How do you grip a helix whose few nonpolar side chains lie among glutamates and arginines? A binder has to cover the greasy surface without stranding the neighboring charges away from water or a partner. That is the problem posed by our target, a stress-response A/B barrel domain-containing protein from Micrococcales.

Here is the target: MIAHVAVFTFGPEMTEERTEALAVELRAMALRIPSIKRYTAGPNLRMRPGGADFGVVAVLEDQAGIDAYLDSPDHVDLVTTSIAPFLVQRQAVQVELPDDWAPLWEG

And here is the starting nanobody: EVQLQESGGGLVQAGGSLRLSCAASGRTFSIELMGWFRQAPGKEREFVAEIYWSSGRIYYADSVKGRFTISRDNAKNTVYLQMNSLKPEDTAVYYCAAILGSRDTGTYWGQGTQVTVSS

A model of the two together, with the target as the first chain:
């Protein structure tokens, strides 16, 4: 399986209300896209200083799943209306996940 | 956390109607949207309909558009699915789902209610 990880840095017009709404919209969108196996999105918790403002973690089966997610009209519309106007920087990576991804430690 | 309880499933003839209900309890003030999904035997879960709690914005799967209507009663923390013009291919277990806002990242699911449409 594939993890798609994206992080965003926003300008000052990206208010806290807009950020919270974006997280809800992304999670709702994910439920409408069958290729998405696991999904989360939200603001940086700021447990360490620095870093981006917002993150997305999506789990998909393969390349076709990635394309179905990223090219979905729902995803394109959300990016256009709620991300791109406020975006300073975006970075993304796809990393492979083992099918039997077990905890490193028992229990 | 939120608990979801579906009701209203059953056996119905093709062309008939059913109304499903899903009542939410617990941290219901955090609900941002609720929706319906279905799973037929041997198939993957399929999105059916969803409604945003405050705004009332609605999405439908293409396969049910024009036949199914989602609605909500905010005072009762309940979502409904009115299913008209039912077809045998609508036969499935129907699940209610909820997304909460803020720091809750989980999707909450009900136990499901069986809908069987006979020809």
């Amino acid at each position: 399986m594939i993890a798609h990880v994206a992080v965003f840095t926003f300008g000052p017009e990206m208010t806290e209300e807009r950020t919270e709404a974006l997280a809800v919209e992304l999670r709702a969108m994910a439920l409408r896209i069958p290729s998405i196996k696991r999904y989360t999105a939200g603001p940086n918790l700021r447990m360490r200083p620095g870093g981006a403002d917002f993150g997305v973690v999506a789990v998909l089966e393969d390349q076709a799943g990635i394309d179905a997610y990223l090219d979905s009209p729902d995803h394109v519309d959300l990016v256009t209306t709620s991300i791109a106007p406020f975006l300073v920087q975006r970075q993304a990576v796809q990393v492979e996940l083992p099918d039997d991804w077990a905890p490193l430690w028992e229990g | 956390e939120v608990q979801l309880q579906e009701s209203g499933g059953g056996l119905v003839q093709a062309g008939g109607s059913l109304r499903l209900s899903c009542a939410a309890s617990g941290r219901t003030f955090s609900i941002e949207l609720m929706g319906w999904f279905r799973q037929a035997p041997g198939k993957e879960r399929e999105f059916v309909a969803e409604i945003y709690w405050s705004s009332g914005r609605i999405y439908y799967a293409d396969s049910v558009k024009g036949r199914f209507t989602i609605s909500r009663d905010n005072a009762k923390n309940t979502v409904y699915l009115q299913m008209n013009s039912l077809k045998p291919e609508d036969t499935a277990v129907y699940y209610c789902a909820a997304i909460l806002g803020s720091r809750d990242t989980g999707t909450y699911w009900g136990q499901g209610t069986q809908v069987t449409v006979s020809s």

All the structures and effects we discuss come from computation, with interfaces judged by a score, and none comes from experiment. Numbering runs sequentially along each chain, with no antibody scheme.

At the outset, the nanobody's CDR1 lies against target V24 and A28, CDR2 meets target E25 and R32, and CDR3 covers target R27, A28 and L31. From the framework, F37, F47 and E44 reach target L31, R32 and K37, respectively. Each mutant is made from, and compared with, the best sequence so far, which I call the working design.

We begin with E32→T + R57→I. In CDR1, E32 rests against target V24, while R57 in CDR2 forms a salt bridge with target E25. This mutant is far less likely to bind, by the model, and has no reliable placement on the target. Losing the charge pair may matter, but we cannot separate the two mutations.

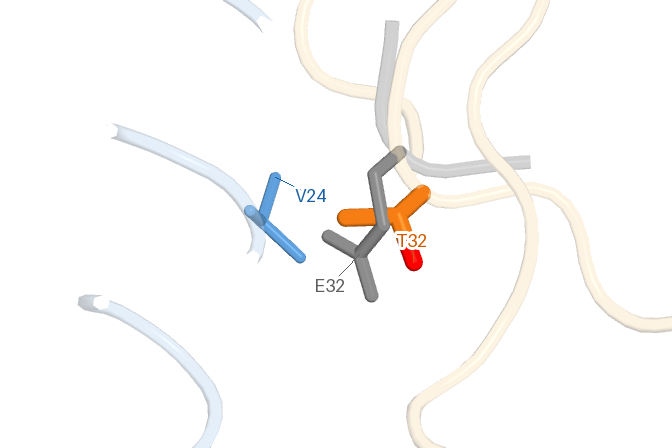
Binder E32→T beside target V24, with the old side chain in gray, the new one in orange and the target in blue. Here and below, any dashes link polar atoms that lie close in one sampled model; the text follows the consensus of the predictions, so the two can differ.

Next comes Y52→D + L100→V + G106→D. Y52 in CDR2 lies against target E25 and hydrogen-bonds to it. In CDR3, L100 has a backbone hydrogen bond to target R27, which G106 only grazes. The calculation strongly disfavors this mutant and gives no trustworthy complex. An aspartate in place of the ring could plausibly repel target E25.

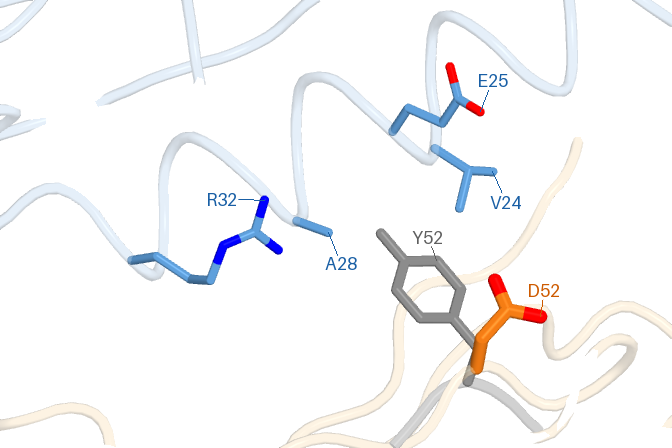
Binder Y52→D with target V24, E25, A28 and R32.

Now take R57→G + I99→K. R57 pairs with target E25, and I99 in CDR3 nestles among target R27, A28 and L31. The mutant is far inferior by the score, with no dependable structure to inspect. Besides removing a salt bridge, it would bring a positive charge to a largely nonpolar patch beside an arginine, which is probably costly.

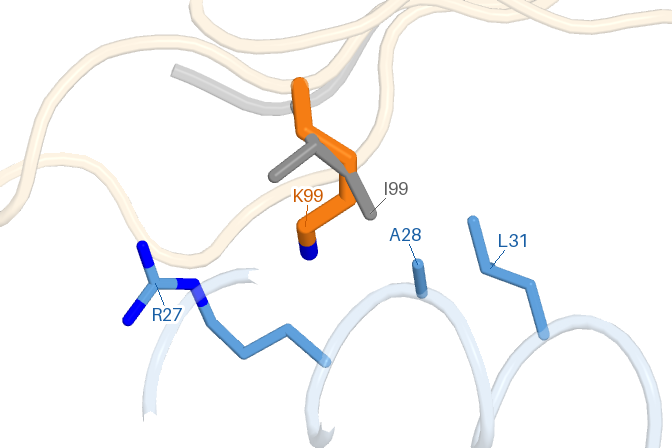
Binder I99→K with target R27, A28 and L31.

Y52→R + I99→R replaces both the ring on target E25 and that same isoleucine on target R27, A28 and L31. By the model, binding is much less likely, and the arrangement is uncertain. Arginine at 52 could in principle pair with the target's glutamate, but I suspect any gain is outweighed by burying a charge at 99.

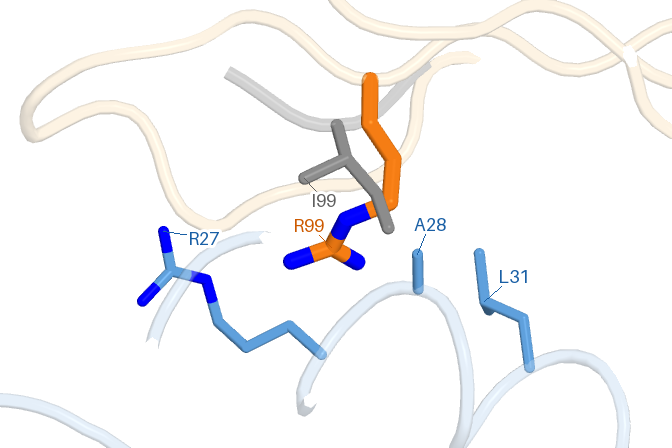
Binder I99→R with target R27, A28 and L31.

Further along CDR3 we have D104→T + G106→K. D104 makes a backbone hydrogen bond with target R27, and G106 brushes that residue. The score is about unchanged, so we keep the starting sequence. T104 retains the bond and K106 stays peripheral, suggesting that the negative charge at 104 is dispensable here.

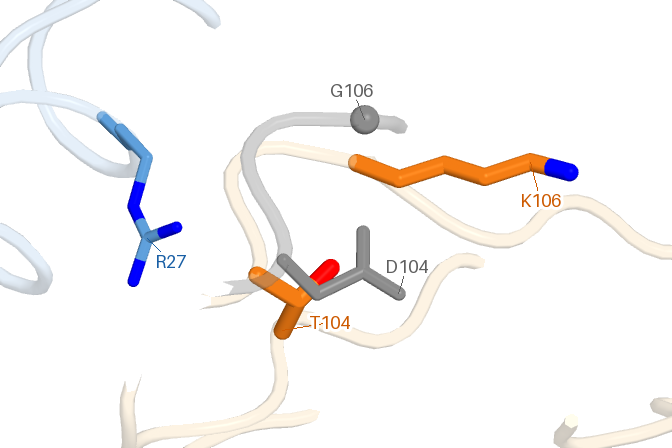
Binder D104→T + G106→K near target R27.

What about L100→V + D104→L + T107→I? L100 and D104 both have backbone hydrogen bonds to target R27, and T107, also in CDR3, leans on target L31. The calculation disfavors this mutant. V100 and I107 preserve their contacts, but L104 has no lasting hold on the target, making that lost bond a reasonable suspect.

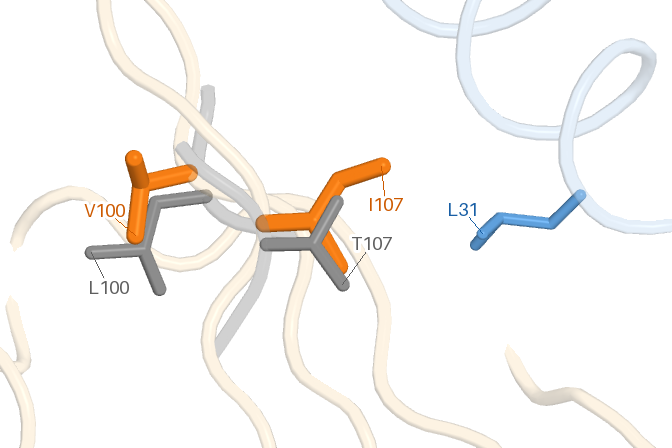
Binder L100→V + T107→I with target L31.

In E32→Q + S102→A + T105→R, we change the residue on target V24 and two marginal CDR3 residues: S102 skims target E20 and R27, and T105 skims target R27 and T40. The model finds binding about equally likely, and nothing is carried forward. Q32 still meets target V24, and R105 remains marginal. A102 gains a backbone hydrogen bond to target E20 while binder Y59 comes off target R32, so gain and loss may cancel.

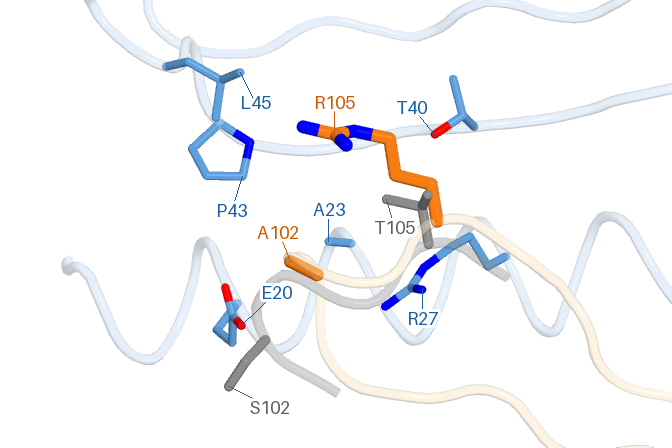
Binder S102→A + T105→R amid target residues including E20, R27 and T40.

R57→H + I99→A shortens both the partner of target E25 and the side chain covering target R27, A28 and L31. It is heavily disfavored by the calculation, which cannot place it with confidence. Alanine probably leaves the patch underfilled, and a mostly neutral histidine is a poor substitute in a salt bridge.

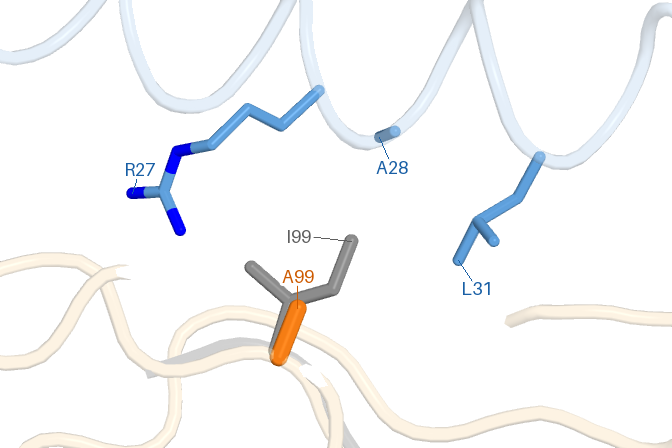
Binder I99→A with target R27, A28 and L31, the mutant laid onto the earlier design's pose.

Consider Y52→F + I99→L. The tyrosine offers target E25 a ring and a hydrogen bond, and the isoleucine sits on target R27, A28 and L31. This mutant is superior by the score and becomes the working design. F52 keeps the ring contact without the bond, L99 covers the same patch, and binder G101 gains a backbone hydrogen bond to target R27. Leucine branches farther from the backbone and may let the loop settle, though either mutation could be responsible.

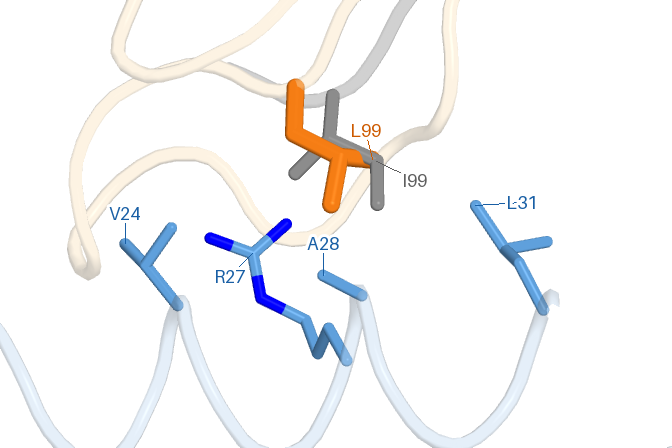
Binder I99→L with target V24, R27, A28 and L31.

From there we try L33→F + F52→S + D104→N. L33 in CDR1 now scarcely reaches target A28, F52 lies on target E25, and D104 has its bond to target R27. The calculation shows no real preference, so the working design stays. F33 spreads over target V24, E25 and A28, and N104 keeps its bond. However, S52 disengages, binder R57 loses its salt bridge, and L100 and G101 lose their bonds to target R27. The new ring may compensate for those losses.

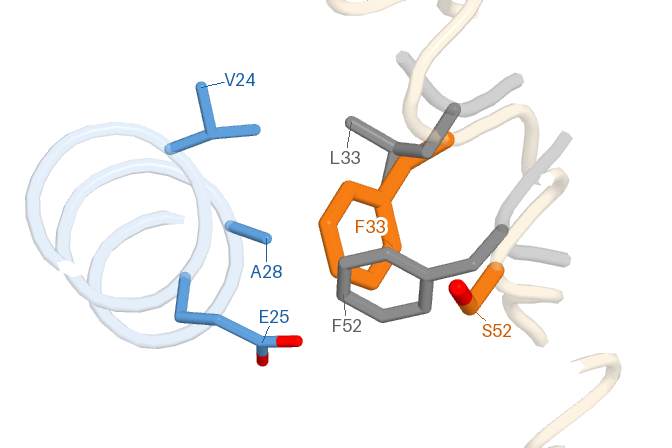
Binder L33→F + F52→S with target V24, E25 and A28.

E32→K + S102→A + G106→N acts where E32 meets target V24, S102 now rests on target E20, and G106 grazes target R27. This mutant is more likely to bind, by the model, and all three mutations are carried forward. The contacts are essentially unchanged and do not explain the gain. Reversing the charge at binder position 32 might suit a helix bearing target E20 and E25.

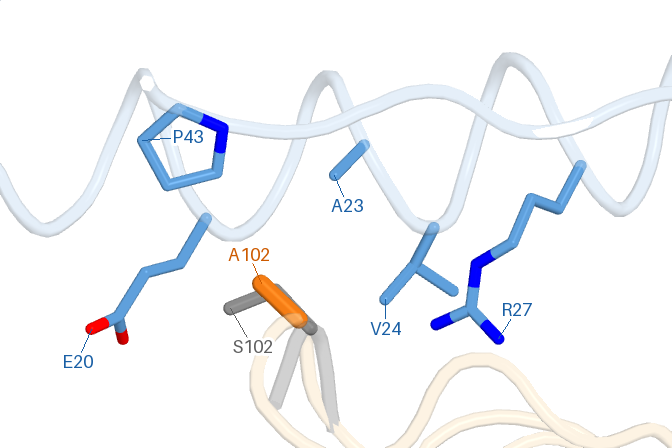
Binder S102→A amid target residues including E20, A23, V24 and R27.

L100→P + T107→P puts prolines into CDR3, where L100 bonds to target R27 and T107 now only brushes target L31. The result is inferior by the score. Yet P100 keeps the backbone hydrogen bond, and P107 sits more fully against target L31. The cost may lie in loop strain, since proline restricts the backbone.

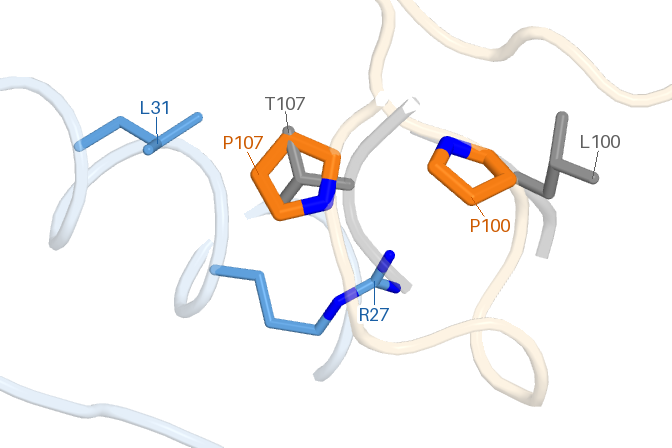
Binder L100→P + T107→P with target R27 and L31.

Turn to L33→I + G101→I + D104→N. L33 lightly touches target A28, while G101 and D104 have backbone hydrogen bonds to target R27. The model makes this mutant far less likely to bind. I33 meets target V24 and A28, and binder T105 meets target R27, but both hydrogen bonds disappear, and I101 takes over from A102 on target E20. Since N104 kept its bond earlier, I suspect that bulk in place of glycine reshapes the loop.

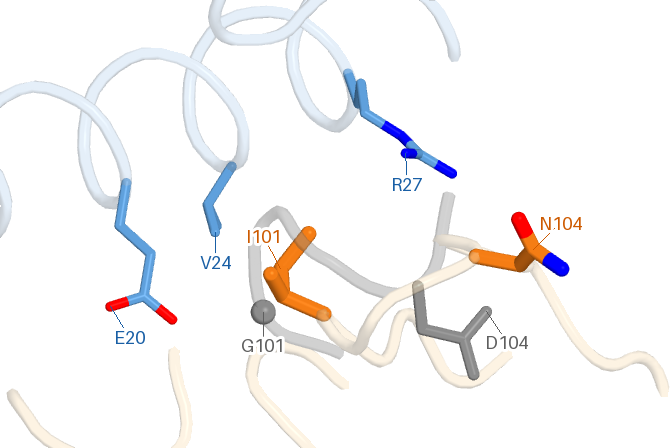
Binder G101→I + D104→N with target E20, V24 and R27.

L99→Y + L100→F + G101→R changes the leucine on target R27, A28 and L31, together with its two neighbors bonded to that arginine. It is strongly disfavored by the calculation, and no convincing complex emerges. Three larger side chains in a row may simply not fit against the helix.

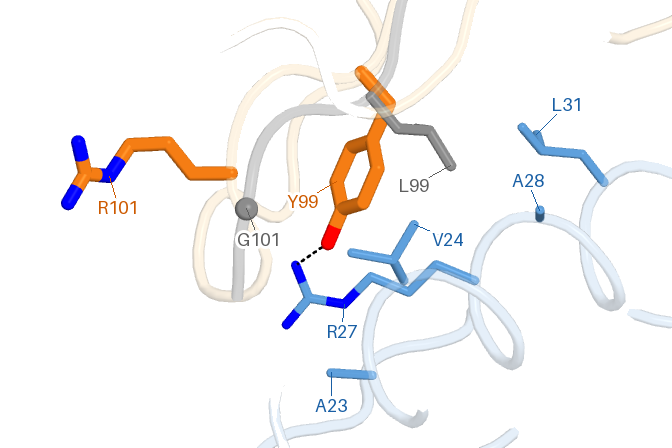
Binder L99→Y + G101→R with target A23, V24, R27, A28 and L31.

Back in CDR1, we have F29→D + L33→V. F29 makes no persistent contact with the target, and L33 only just reaches target A28. The calculation favors this mutant, which becomes the working design. D29 also stays off the target, and V33 merely skims target V24 and A28, so the contacts leave the improvement unexplained.

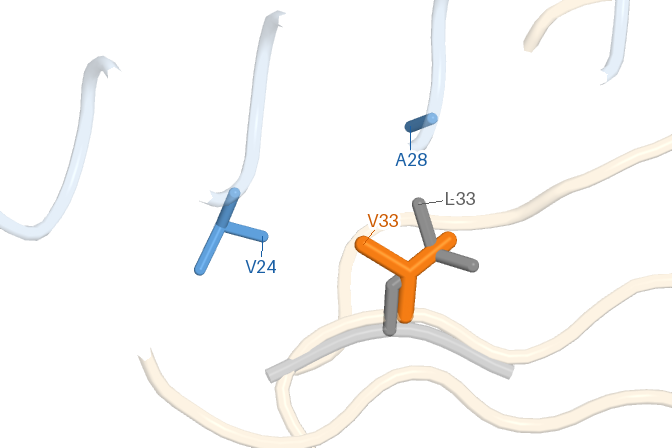
Binder L33→V with target V24 and A28.

Now consider L99→D + A102→S + D104→L. L99 covers target R27, A28 and L31, A102 rests on target E20, and D104 bonds to target R27. The mutant is inferior by the score. D99 forms a salt bridge with target R27, but the leucine's packing is gone, L100 loses its hydrogen bond, S102 leaves target E20, and L104 disengages. A new charge pair apparently cannot repay all that.

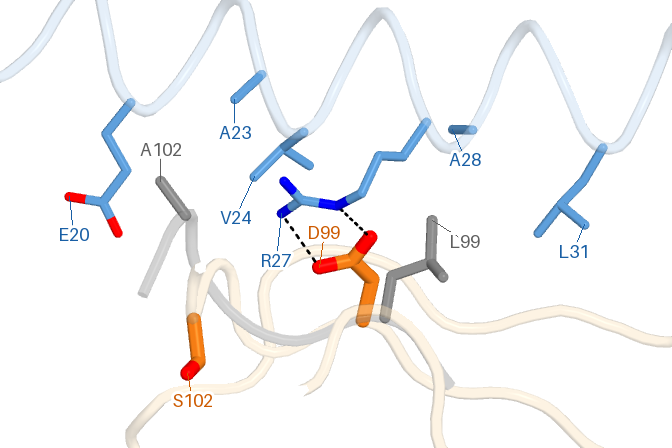
Binder L99→D + A102→S amid target residues including E20, R27, A28 and L31.

V33→N + L99→T replaces a light contact with target V24 and A28, along with the leucine over target R27, A28 and L31. Binding is much less likely, by the model. N33 remains marginal, and T99 hardly reaches target R27 and L31. Binder F52 and T105 pick up contacts, but D104 loses its hydrogen bond and binder E50 no longer packs against target R32. Threonine is probably too short and polar for this patch.

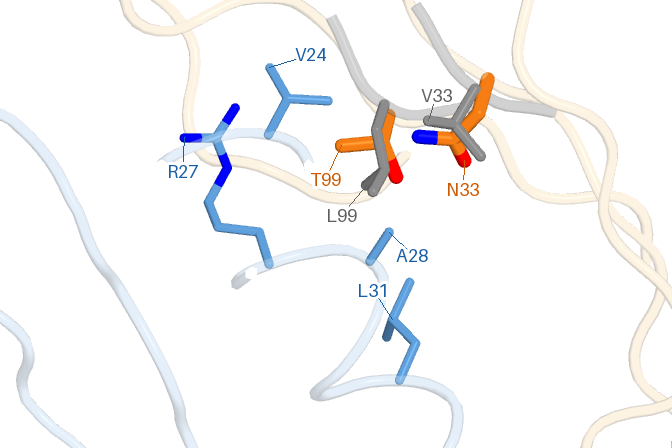
Binder V33→N + L99→T with target V24, R27, A28 and L31.

A102→L + D104→S alters the alanine on target E20 and the aspartate bonded to target R27. The calculation disfavors it. S104 preserves the backbone hydrogen bond, while L102, despite its size, only grazes target E20. A small residue may fit better at 102, although this pair does not isolate that effect.

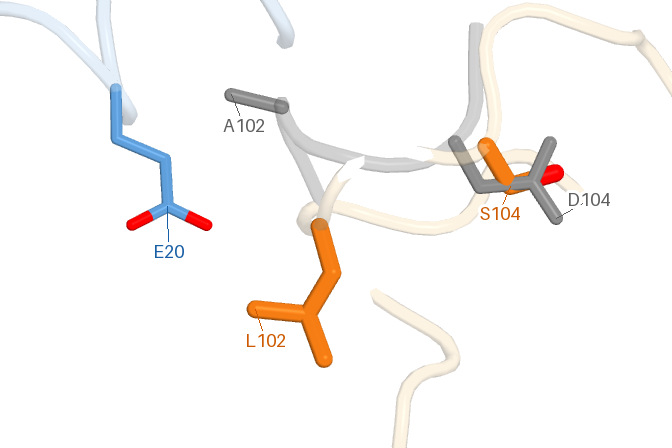
Binder A102→L + D104→S near target E20, with the old binder laid onto the new pose.

The best design overall therefore carries F29→D + E32→K + L33→V + Y52→F + I99→L + S102→A + G106→N. It is far superior to the start by the score, and its interface is predicted with confidence.

Its sequence is: EVQLQESGGGLVQAGGSLRLSCAASGRTDSIKVMGWFRQAPGKEREFVAEIFWSSGRIYYADSVKGRFTISRDNAKNTVYLQMNSLKPEDTAVYYCAALLGARDTNTYWGQGTQVTVSS

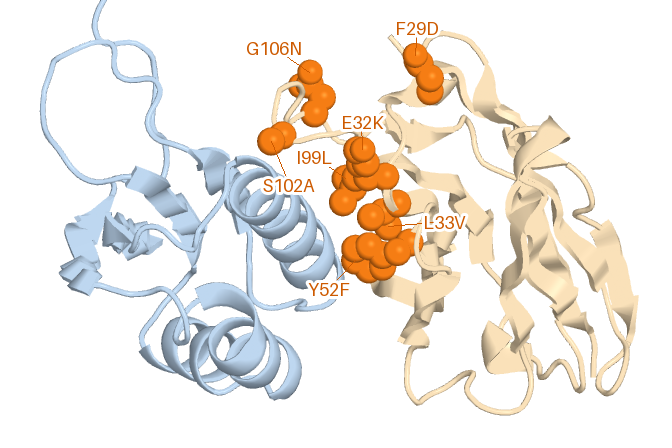
The whole final complex, with the target pale blue, the binder pale orange and the side chains that differ from the start as orange spheres.

So what does this target want? The predictions favor a medium-sized aliphatic side chain at binder position 99, leucine in the best design, over target R27, A28 and L31. They favor a CDR3 that holds target R27 through backbone hydrogen bonds at 100, 101 and 104, with glycine at 101 and a small residue at 102 against target E20. Position 104 need not be acidic.

Around that center, the favored design pairs charges: binder R57 with target E25, binder E50 with target R32, and binder E44 with target K37. Its aromatic rings supply packing, with F37 on target L31, F52 on target E25, and F47 and Y59 on target R32, while binder K32 lies on target V24. Of these binder positions, only 32, 52 and 57 are tested by mutation.

The warnings come from combined mutations, so they remain inferences. The predictions argue against charged, polar, tiny or aromatic residues at 99, against replacing R57, and against bulk at 101 or 102, leucine at 104, or prolines together at 100 and 107. They favor covering the helix's nonpolar patch snugly while giving the charges beside it polar partners.